# Substitutions in a minibinder against an HTH MarR-type domain-containing protein

Target sequence: MGSIRRLVRAVSLDSAKMSRQFSLTAPQSGVLRSLASNGPISSAQLSRELYVTPSNITGIIDRLEKKGLVQRVRKEGDRRVALIMLTQAGEQLSSQLPDPIEIKLISALSDLESKKIADLRGALKLMLRLVDAQEIEDDPLH

Starting binder sequence: SRYMLAHLKYIYHLYSALLMVLKVELMRLEEALKKTKDGKKAKKIEKQIAKKKKEIDKANKGHEKKLEEIEELKKEMAAASQ

Predicted complex (target, then binder):
Amino acid sequence: MGSIRRLVRAVSLDSAKMSRQFSLTAPQSGVLRSLASNGPISSAQLSRELYVTPSNITGIIDRLEKKGLVQRVRKEGDRRVALIMLTQAGEQLSSQLPDPIEIKLISALSDLESKKIADLRGALKLMLRLVDAQEIEDDPLH
Amino acid sequence: SRYMLAHLKYIYHLYSALLMVLKVELMRLEEALKKTKDGKKAKKIEKQIAKKKKEIDKANKGHEKKLEEIEELKKEMAAASQ
Repeated sequence: MGSIRRLVRAVSLDSAKMSRQFSLTAPQSGVLRSLASNGPISSAQLSRELYVTPSNITGIIDRLEKKGLVQRVRKEGDRRVALIMLTQAGEQLSSQLPDPIEIKLISALSDLESKKIADLRGALKLMLRLVDAQEIEDDPLH
Repeated sequence: SRYMLAHLKYIYHLYSALLMVLKVELMRLEEALKKTKDGKKAKKIEKQIAKKKKEIDKANKGHEKKLEEIEELKKEMAAASQ
């Protein structure tokens, strides 16, 4: 239980900082950091690096493109894969981002035994079922 | 209200925490797949990876929905204070 509280608190503090200072969600900042380090790269590469599904990464990229922070680029004659890269605005913003809390938290979680990780997953799912109306059926009669 | 906003943010952060845990589990499965030479064992791990990716997708959808609800509530609160 103490591990869950520390994890949620760390995530919430980082999320508040990203939203307040940069108008970014955590997934959005993750994409910007990956592109700053490894871009230009494909959405498939981003999906693999960030461990998100292709459907989710597309939505994140669309939001960042709408914000003017990333762009899709295609080489002439290469219609198979669009590459994603930072715009100049995206490069400037990503250079201002603090060190990624996600890397520190994932590293700490990666040091835990598989049973402890599974226990954390189960506890978090249970907490969501108890407090999130969409996870708990709102009204089975409707 | 201010209480409802805090509640939605708490749920949002629970989803964030769950996603990090699920990502660690996915990373471990993917590493196990790289080390596996047995075709039957590799297929079993691939099925586990597919299940984990579905769990991540579901959690991402809940996470995104809470963000939408937070933004809508903030908009309603701003309009009410004018």

The binder has 82 residues. Its helix 1 lies across a largely helical, hydrophobic site that includes target L7, V8, V11, I106, L109, L124 and L128, along with the charged E102, R121, K125 and D132. Binder helix 2 forms salt bridges to the last two.

All structures and binding changes here are computed, not measured. Each trial modifies the baseline, the best design so far.

## Trial 1: V24K+E25N+K66N

With V24K+E25N+K66N, the binder is predicted to bind far less tightly. Originally, binder V24 rests against target I106 and L109, while binder E25 and K66 pair with target R121 and D132. The variant cannot be placed reliably, but it plausibly suffers from putting a charge in a hydrophobic patch while removing both salt bridges.

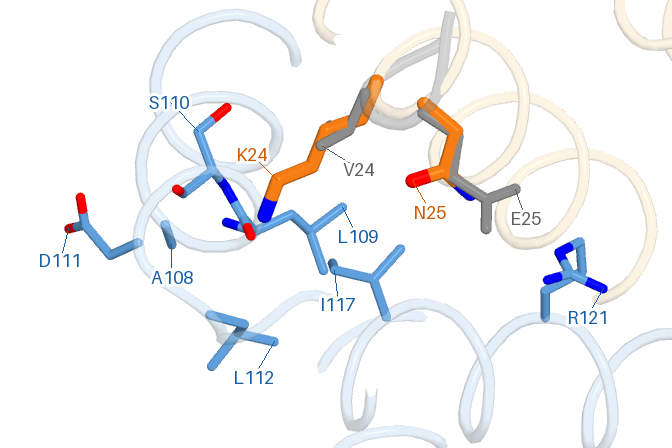
V24K and E25N overlaid on the baseline pose near target L109, I117 and R121, with old side chains gray, new ones orange and target residues blue. These views use one predicted model apiece and draw its polar contacts as dashes; a bond that most other predictions lack is treated as absent in the text.

## Trial 2: H13D

H13D appears beneficial to predicted binding. On helix 1, histidine only packs against target S12, whereas aspartate also hydrogen-bonds to it and reaches target V11. Binder L14 gains contact with target V8. A short acceptor seems well matched to the serine hydroxyl, and H13D enters the baseline.

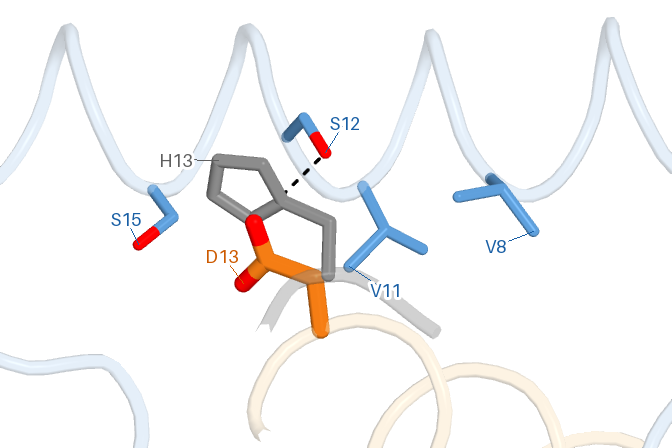
H13D beside target V8, V11, S12 and S15.

## Trial 3: M4E+L8H+D13N+L14I

The M4E+L8H+D13N+L14I variant is modelled as a worse binder than the baseline. Binder N13 preserves the aspartate's contacts, position 4 stays off the target, and H8 only grazes target E135. Binder I14 loses target V8, and binder I11 and K66 lose target D132. These losses may explain the decline, though no single substitution can be blamed.

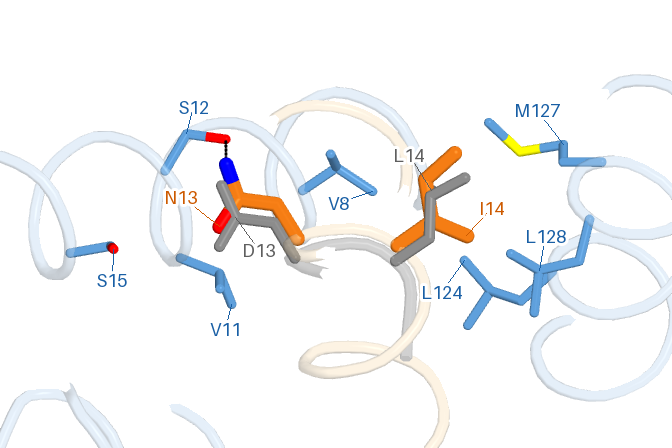
L14I and D13N near target V8, S12, M127 and L128.

## Trial 4: I11F+L18Q+E25I+L67I

As far as predicted binding goes, I11F+L18Q+E25I+L67I is detrimental. Binder F11 adds target L128, and I67 keeps target T25. Binder Q18 hydrogen-bonds to target R121 but leaves L124 and K125, while binder I25 cannot form the salt bridge to R121. Polar links to target D132 also disappear, so the losses seem to outweigh the gains.

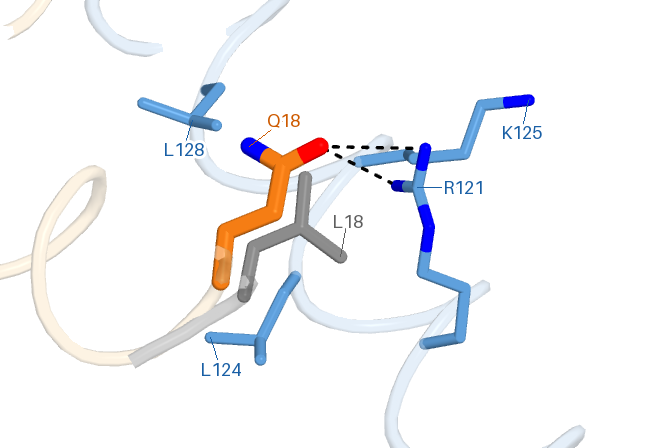
L18Q among target R121, L124, K125 and L128.

## Trial 5: D13G+I56M+E71D

D13G+I56M+E71D makes for a worse binder in the model. Glycine gives up the hydrogen bond to target S12 and the packing on V11. On helix 2, M56 still meets target Y51, but the shorter D71 loses a salt bridge to target R63. Either lost polar link could matter.

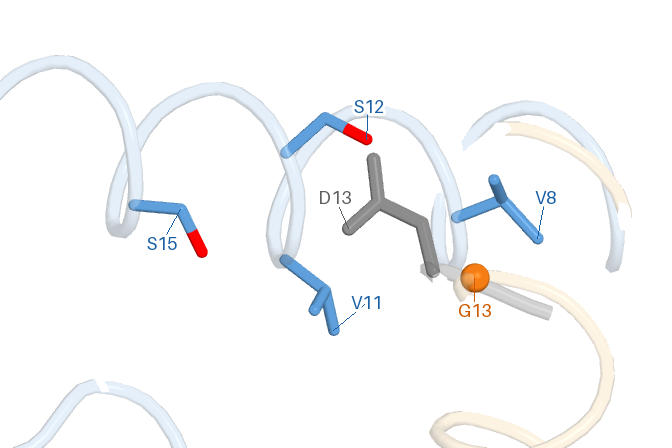
D13G beside target V8, V11 and S12.

## Trial 6: E64M

For the E64M variant, the interface is predicted to bind about the same. Glutamate on helix 2 only brushes target N56, while methionine lies against N56 and I60. The added contact brings no clear benefit, and the baseline stands.

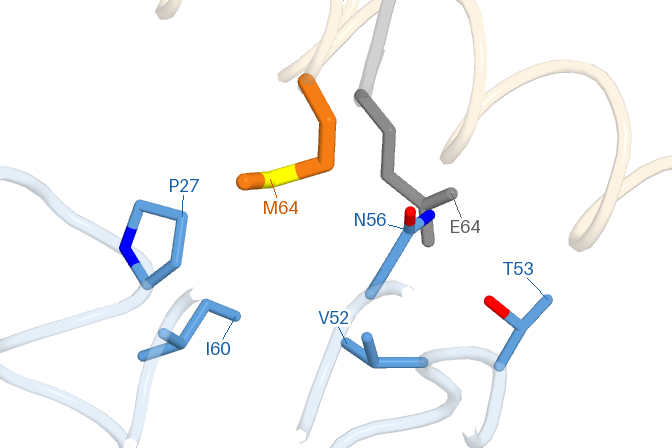
E64M near target P27, N56 and I60.

## Trial 7: A17L+R28W+H63W+E64M

With A17L+R28W+H63W+E64M, the binder is expected to bind more tightly. Binder L17 keeps target L7 and L124. Binder W28 trades arginine's hydrogen bonds to target S114 and the S110 and L112 backbone for packing on S110, S114 and I117. On helix 2, W63 covers target A26 as well as P27, and M64 meets target P27, N56 and I60.

Broader nonpolar coverage probably helps, but the credit belongs to the set. All four join the baseline.

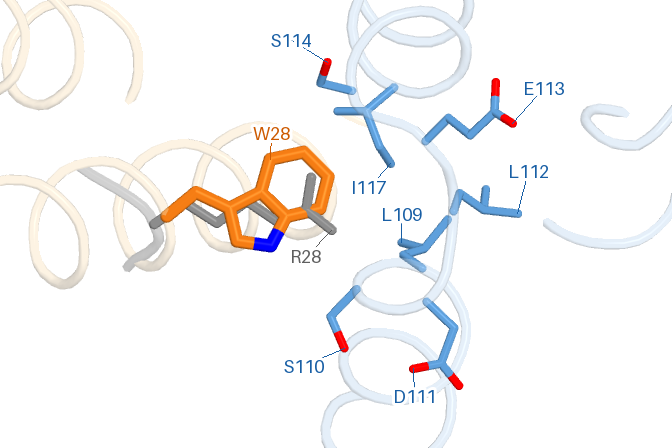
R28W beside target S110, L112, S114 and I117.

## Trial 8: D13W+L18D+L22Q

D13W+L18D+L22Q appears detrimental to computed binding. Binder W13 reaches target V8 but loses the hydrogen bond to S12, and binder Q22 still meets target R121. Binder D18 gains a salt bridge to R121, yet sits against target L124 and L128, where stripping water from a carboxylate is likely costly.

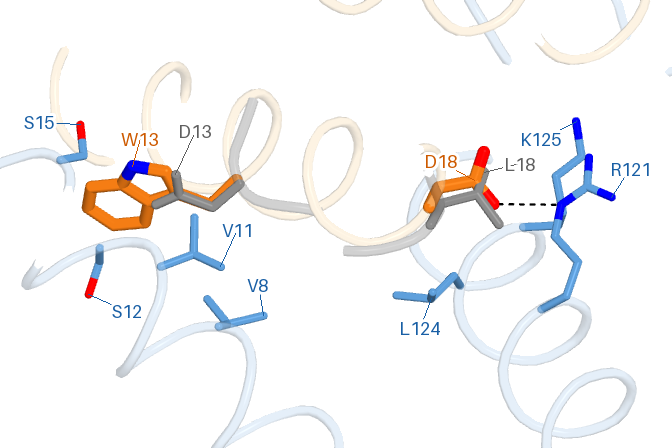
D13W and L18D near target V8, S12, R121 and L124.

## Trial 9: M20V+E25G+L67K

The M20V+E25G+L67K variant is predicted to be a far worse binder than the baseline. Beforehand, binder M20 spans target E102, L105 and I106, binder E25 pairs with target R121, and binder L67 covers target T25 and P27. No dependable pose emerges for the variant. Shorter reach, a lost salt bridge and a helix-weakening glycine could all contribute.

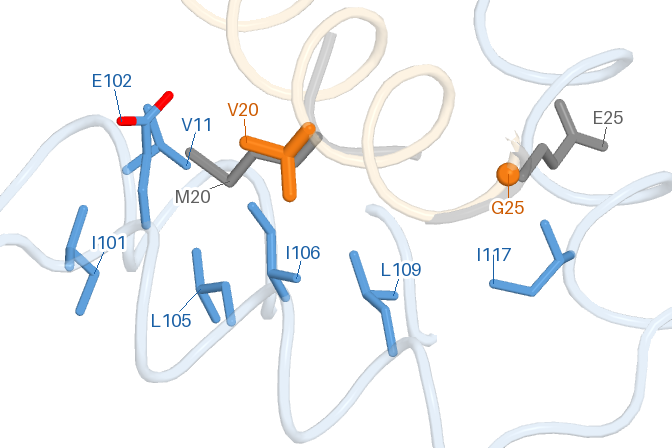
M20V and E25G overlaid on the baseline pose near target E102, L105, I106 and I117.

## Trial 10: K74E

As far as modelled binding goes, K74E is neutral. The helix 2 lysine only skims target S19, and glutamate makes no lasting contact, so the charge reversal probably has little to act on. It is not kept.

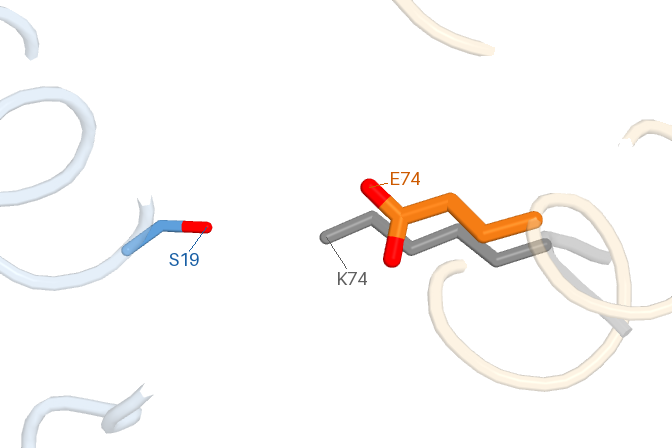
K74E near target S19.

## Trial 11: L17V

L17V makes for a better predicted binder and joins the baseline. Valine retains target L7 and L124 and adds V8, although binder H7 loses target V131 and binder V21 loses target L120. A compact, branched side chain may fit this hydrophobic spot better than leucine.

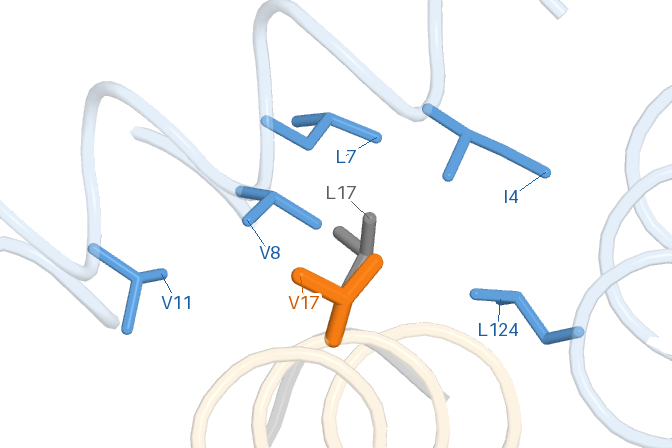
L17V among target L7, V8 and L124.

## Trial 12: V17G

For the V17G variant, the interface is computed to bind worse. Glycine loses target V8 and scarcely reaches L7 and L124. It probably leaves a gap where valine packed, and may also loosen helix 1.

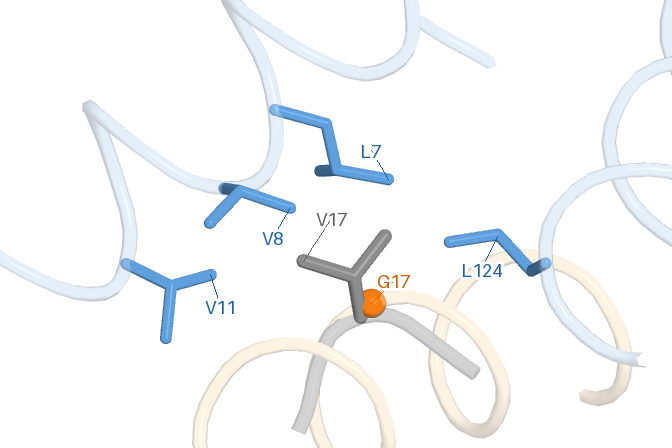
V17G near target L7, V8, V11 and L124.

## Trial 13: V17A+W28R+I56M+M64E

With V17A+W28R+I56M+M64E, the binder is predicted to bind much less tightly. Binder A17 loses target V8, R28 exchanges packing for its original hydrogen bonds, and M56 stays on target Y51. Binder E64 leaves target P27 and N56 for a salt bridge with R63. The polar gains apparently fail to replace the lost packing.

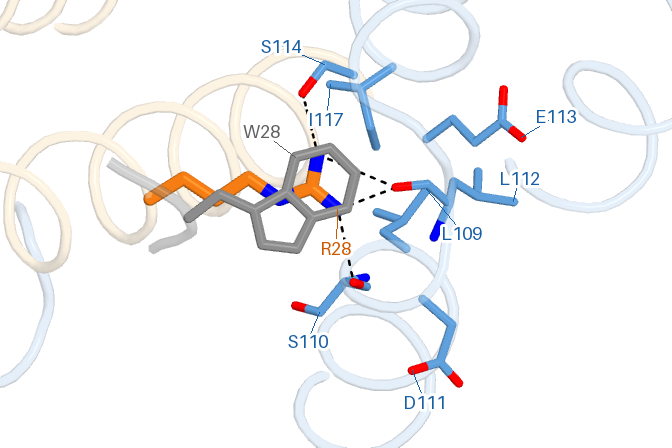
W28R beside target S110, L112, S114 and I117.

## Trial 14: Y12N+L26F+L67K

Y12N+L26F+L67K appears detrimental to binding in the model. Binder positions 12 and 26 lose only glancing contacts. Binder K67 abandons target T25 and P27, while nearby W63 and M64 lose target A26 and P27, respectively. Erosion of this helix 2 patch is a likely cause.

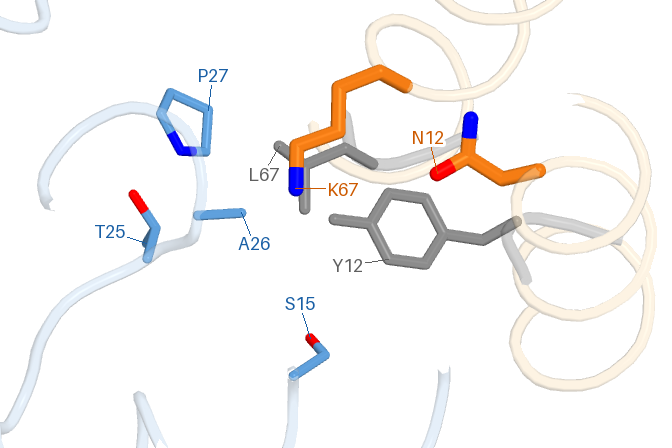
L67K and Y12N near target S15, T25, A26 and P27.

## Trial 15: E72K

The E72K variant is predicted to be about as good a binder as the baseline. Neither side chain at this helix 2 position steadily engages the target, which fits the result. The baseline keeps E72.

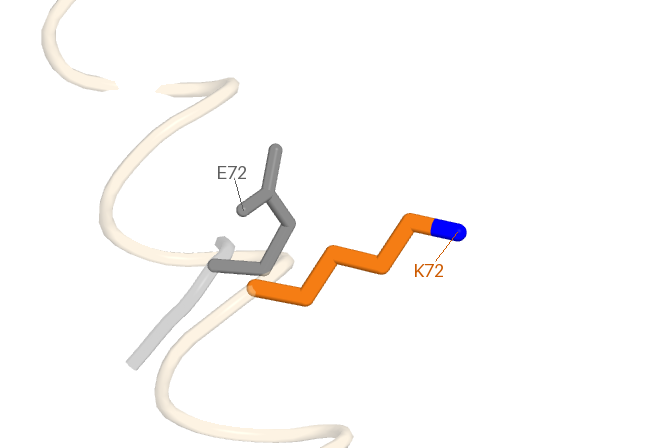
E72K, with no target residue close enough to draw.

## Trial 16: L8V

As far as computed binding goes, L8V is neutral. Shortening this helix 1 residue removes a faint contact with target E135, while binder K61 picks up target T53. Position 8 seems peripheral, and the substitution is not carried forward.

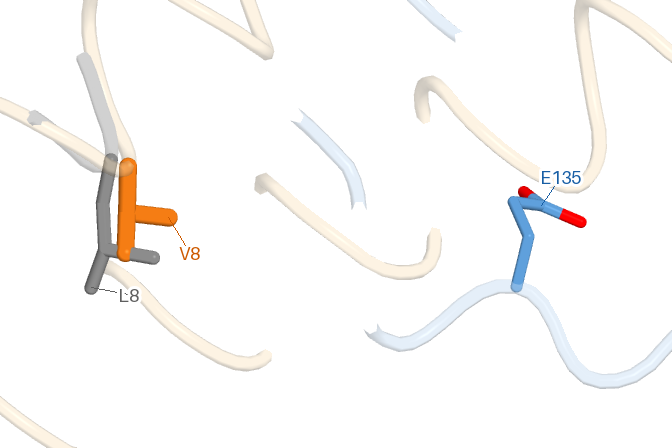
L8V near target E135.

## Trial 17: V17I+L18A+I56M+N60P

V17I+L18A+I56M+N60P makes for a far worse predicted binder. Binder I17 keeps valine's partners, but A18 hardly reaches the target where leucine covered R121, L124, K125 and L128. Binder M56 leaves target Y51 as binder P60 settles against it. Lost leucine packing and a proline within helix 2 are both plausible causes.

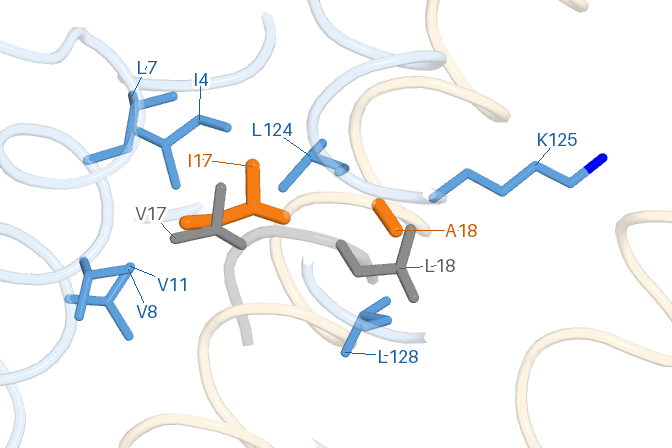
V17I and L18A near target L7, V8, L124 and L128.

## Trial 18: E46K+N60S+K75A

For the E46K+N60S+K75A variant, the interface is expected to bind better. Binder N60 only grazes target Y51 and V52, whereas serine hydrogen-bonds to the Y51 backbone, and binder K61 gains target T53. Loops often leave backbone groups free for such bonds. Binder positions 46 and 75 make no steady contact, so N60S is the most visible explanation, though it is not tested alone. All three enter the baseline.

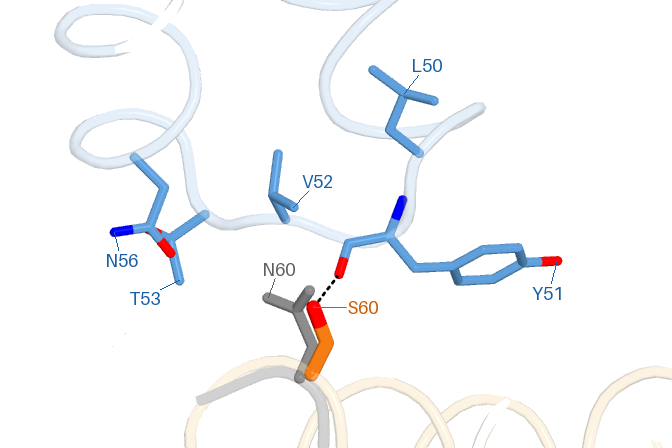
N60S beside target Y51, V52 and T53.

## Trial 19: V21L+V24T+E25N+L26Q

With V21L+V24T+E25N+L26Q, the binder is modelled to bind far less tightly. Binder L21 adds target L109, L120 and L124, and binder Q26 hydrogen-bonds to target Y51. However, binder T24 loses target I106, S110 and I117, and binder N25 loses the salt bridge to target R121. Binder M20 and K23 also leave target I106. The losses around positions 24 and 25 seem to dominate.

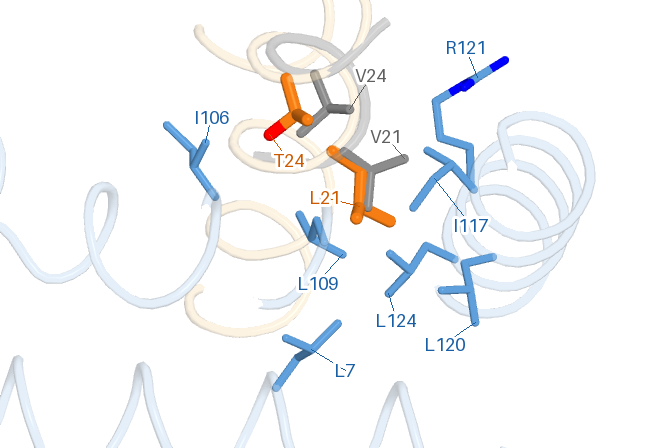
V21L and V24T among target I106, L109, I117 and L124.

## The resulting design

The best design comes from trial 18 and carries H13D+A17V+R28W+E46K+N60S+H63W+E64M+K75A. It is predicted to bind far better than the start, with a confidently modelled interface.

Final binder sequence: SRYMLAHLKYIYDLYSVLLMVLKVELMWLEEALKKTKDGKKAKKIKKQIAKKKKEIDKASKGWMKKLEEIEELKAEMAAASQ

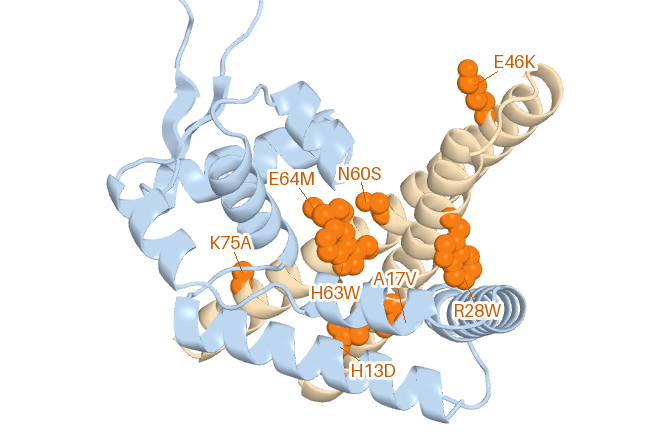
The final complex, with the target pale blue, the binder pale orange and side chains that differ from the start as orange spheres.

## What the target wants from a binder

On binder helix 1, the predictions favor a hydrophobic face: compact V17 against target L7, V8 and L124, leucines at 14 and 18 along target L124 to L128, and binder M20 and V24 over target I106. Binder W28 extends this face to target I117. The favored polar partners are binder D13 for target S12 and binder E25 for target R121.

On helix 2, they favor large nonpolar residues at 63, 64 and 67 around target P27, and a small hydrogen-bonding residue at 60 for the target Y51 backbone. Binder E55 and K66 retain salt bridges to target K125 and D132. Only the gains at 13 and 17 are isolated by single substitutions, so the other preferences are less certain.

The predictions disfavor glycine at binder position 17, and combinations that put polar residues at 18, 24 or 67, shrink L18, remove the charge at 25 or place proline at 60. The single substitutions tried at peripheral positions 8, 72 and 74 leave predicted binding about the same.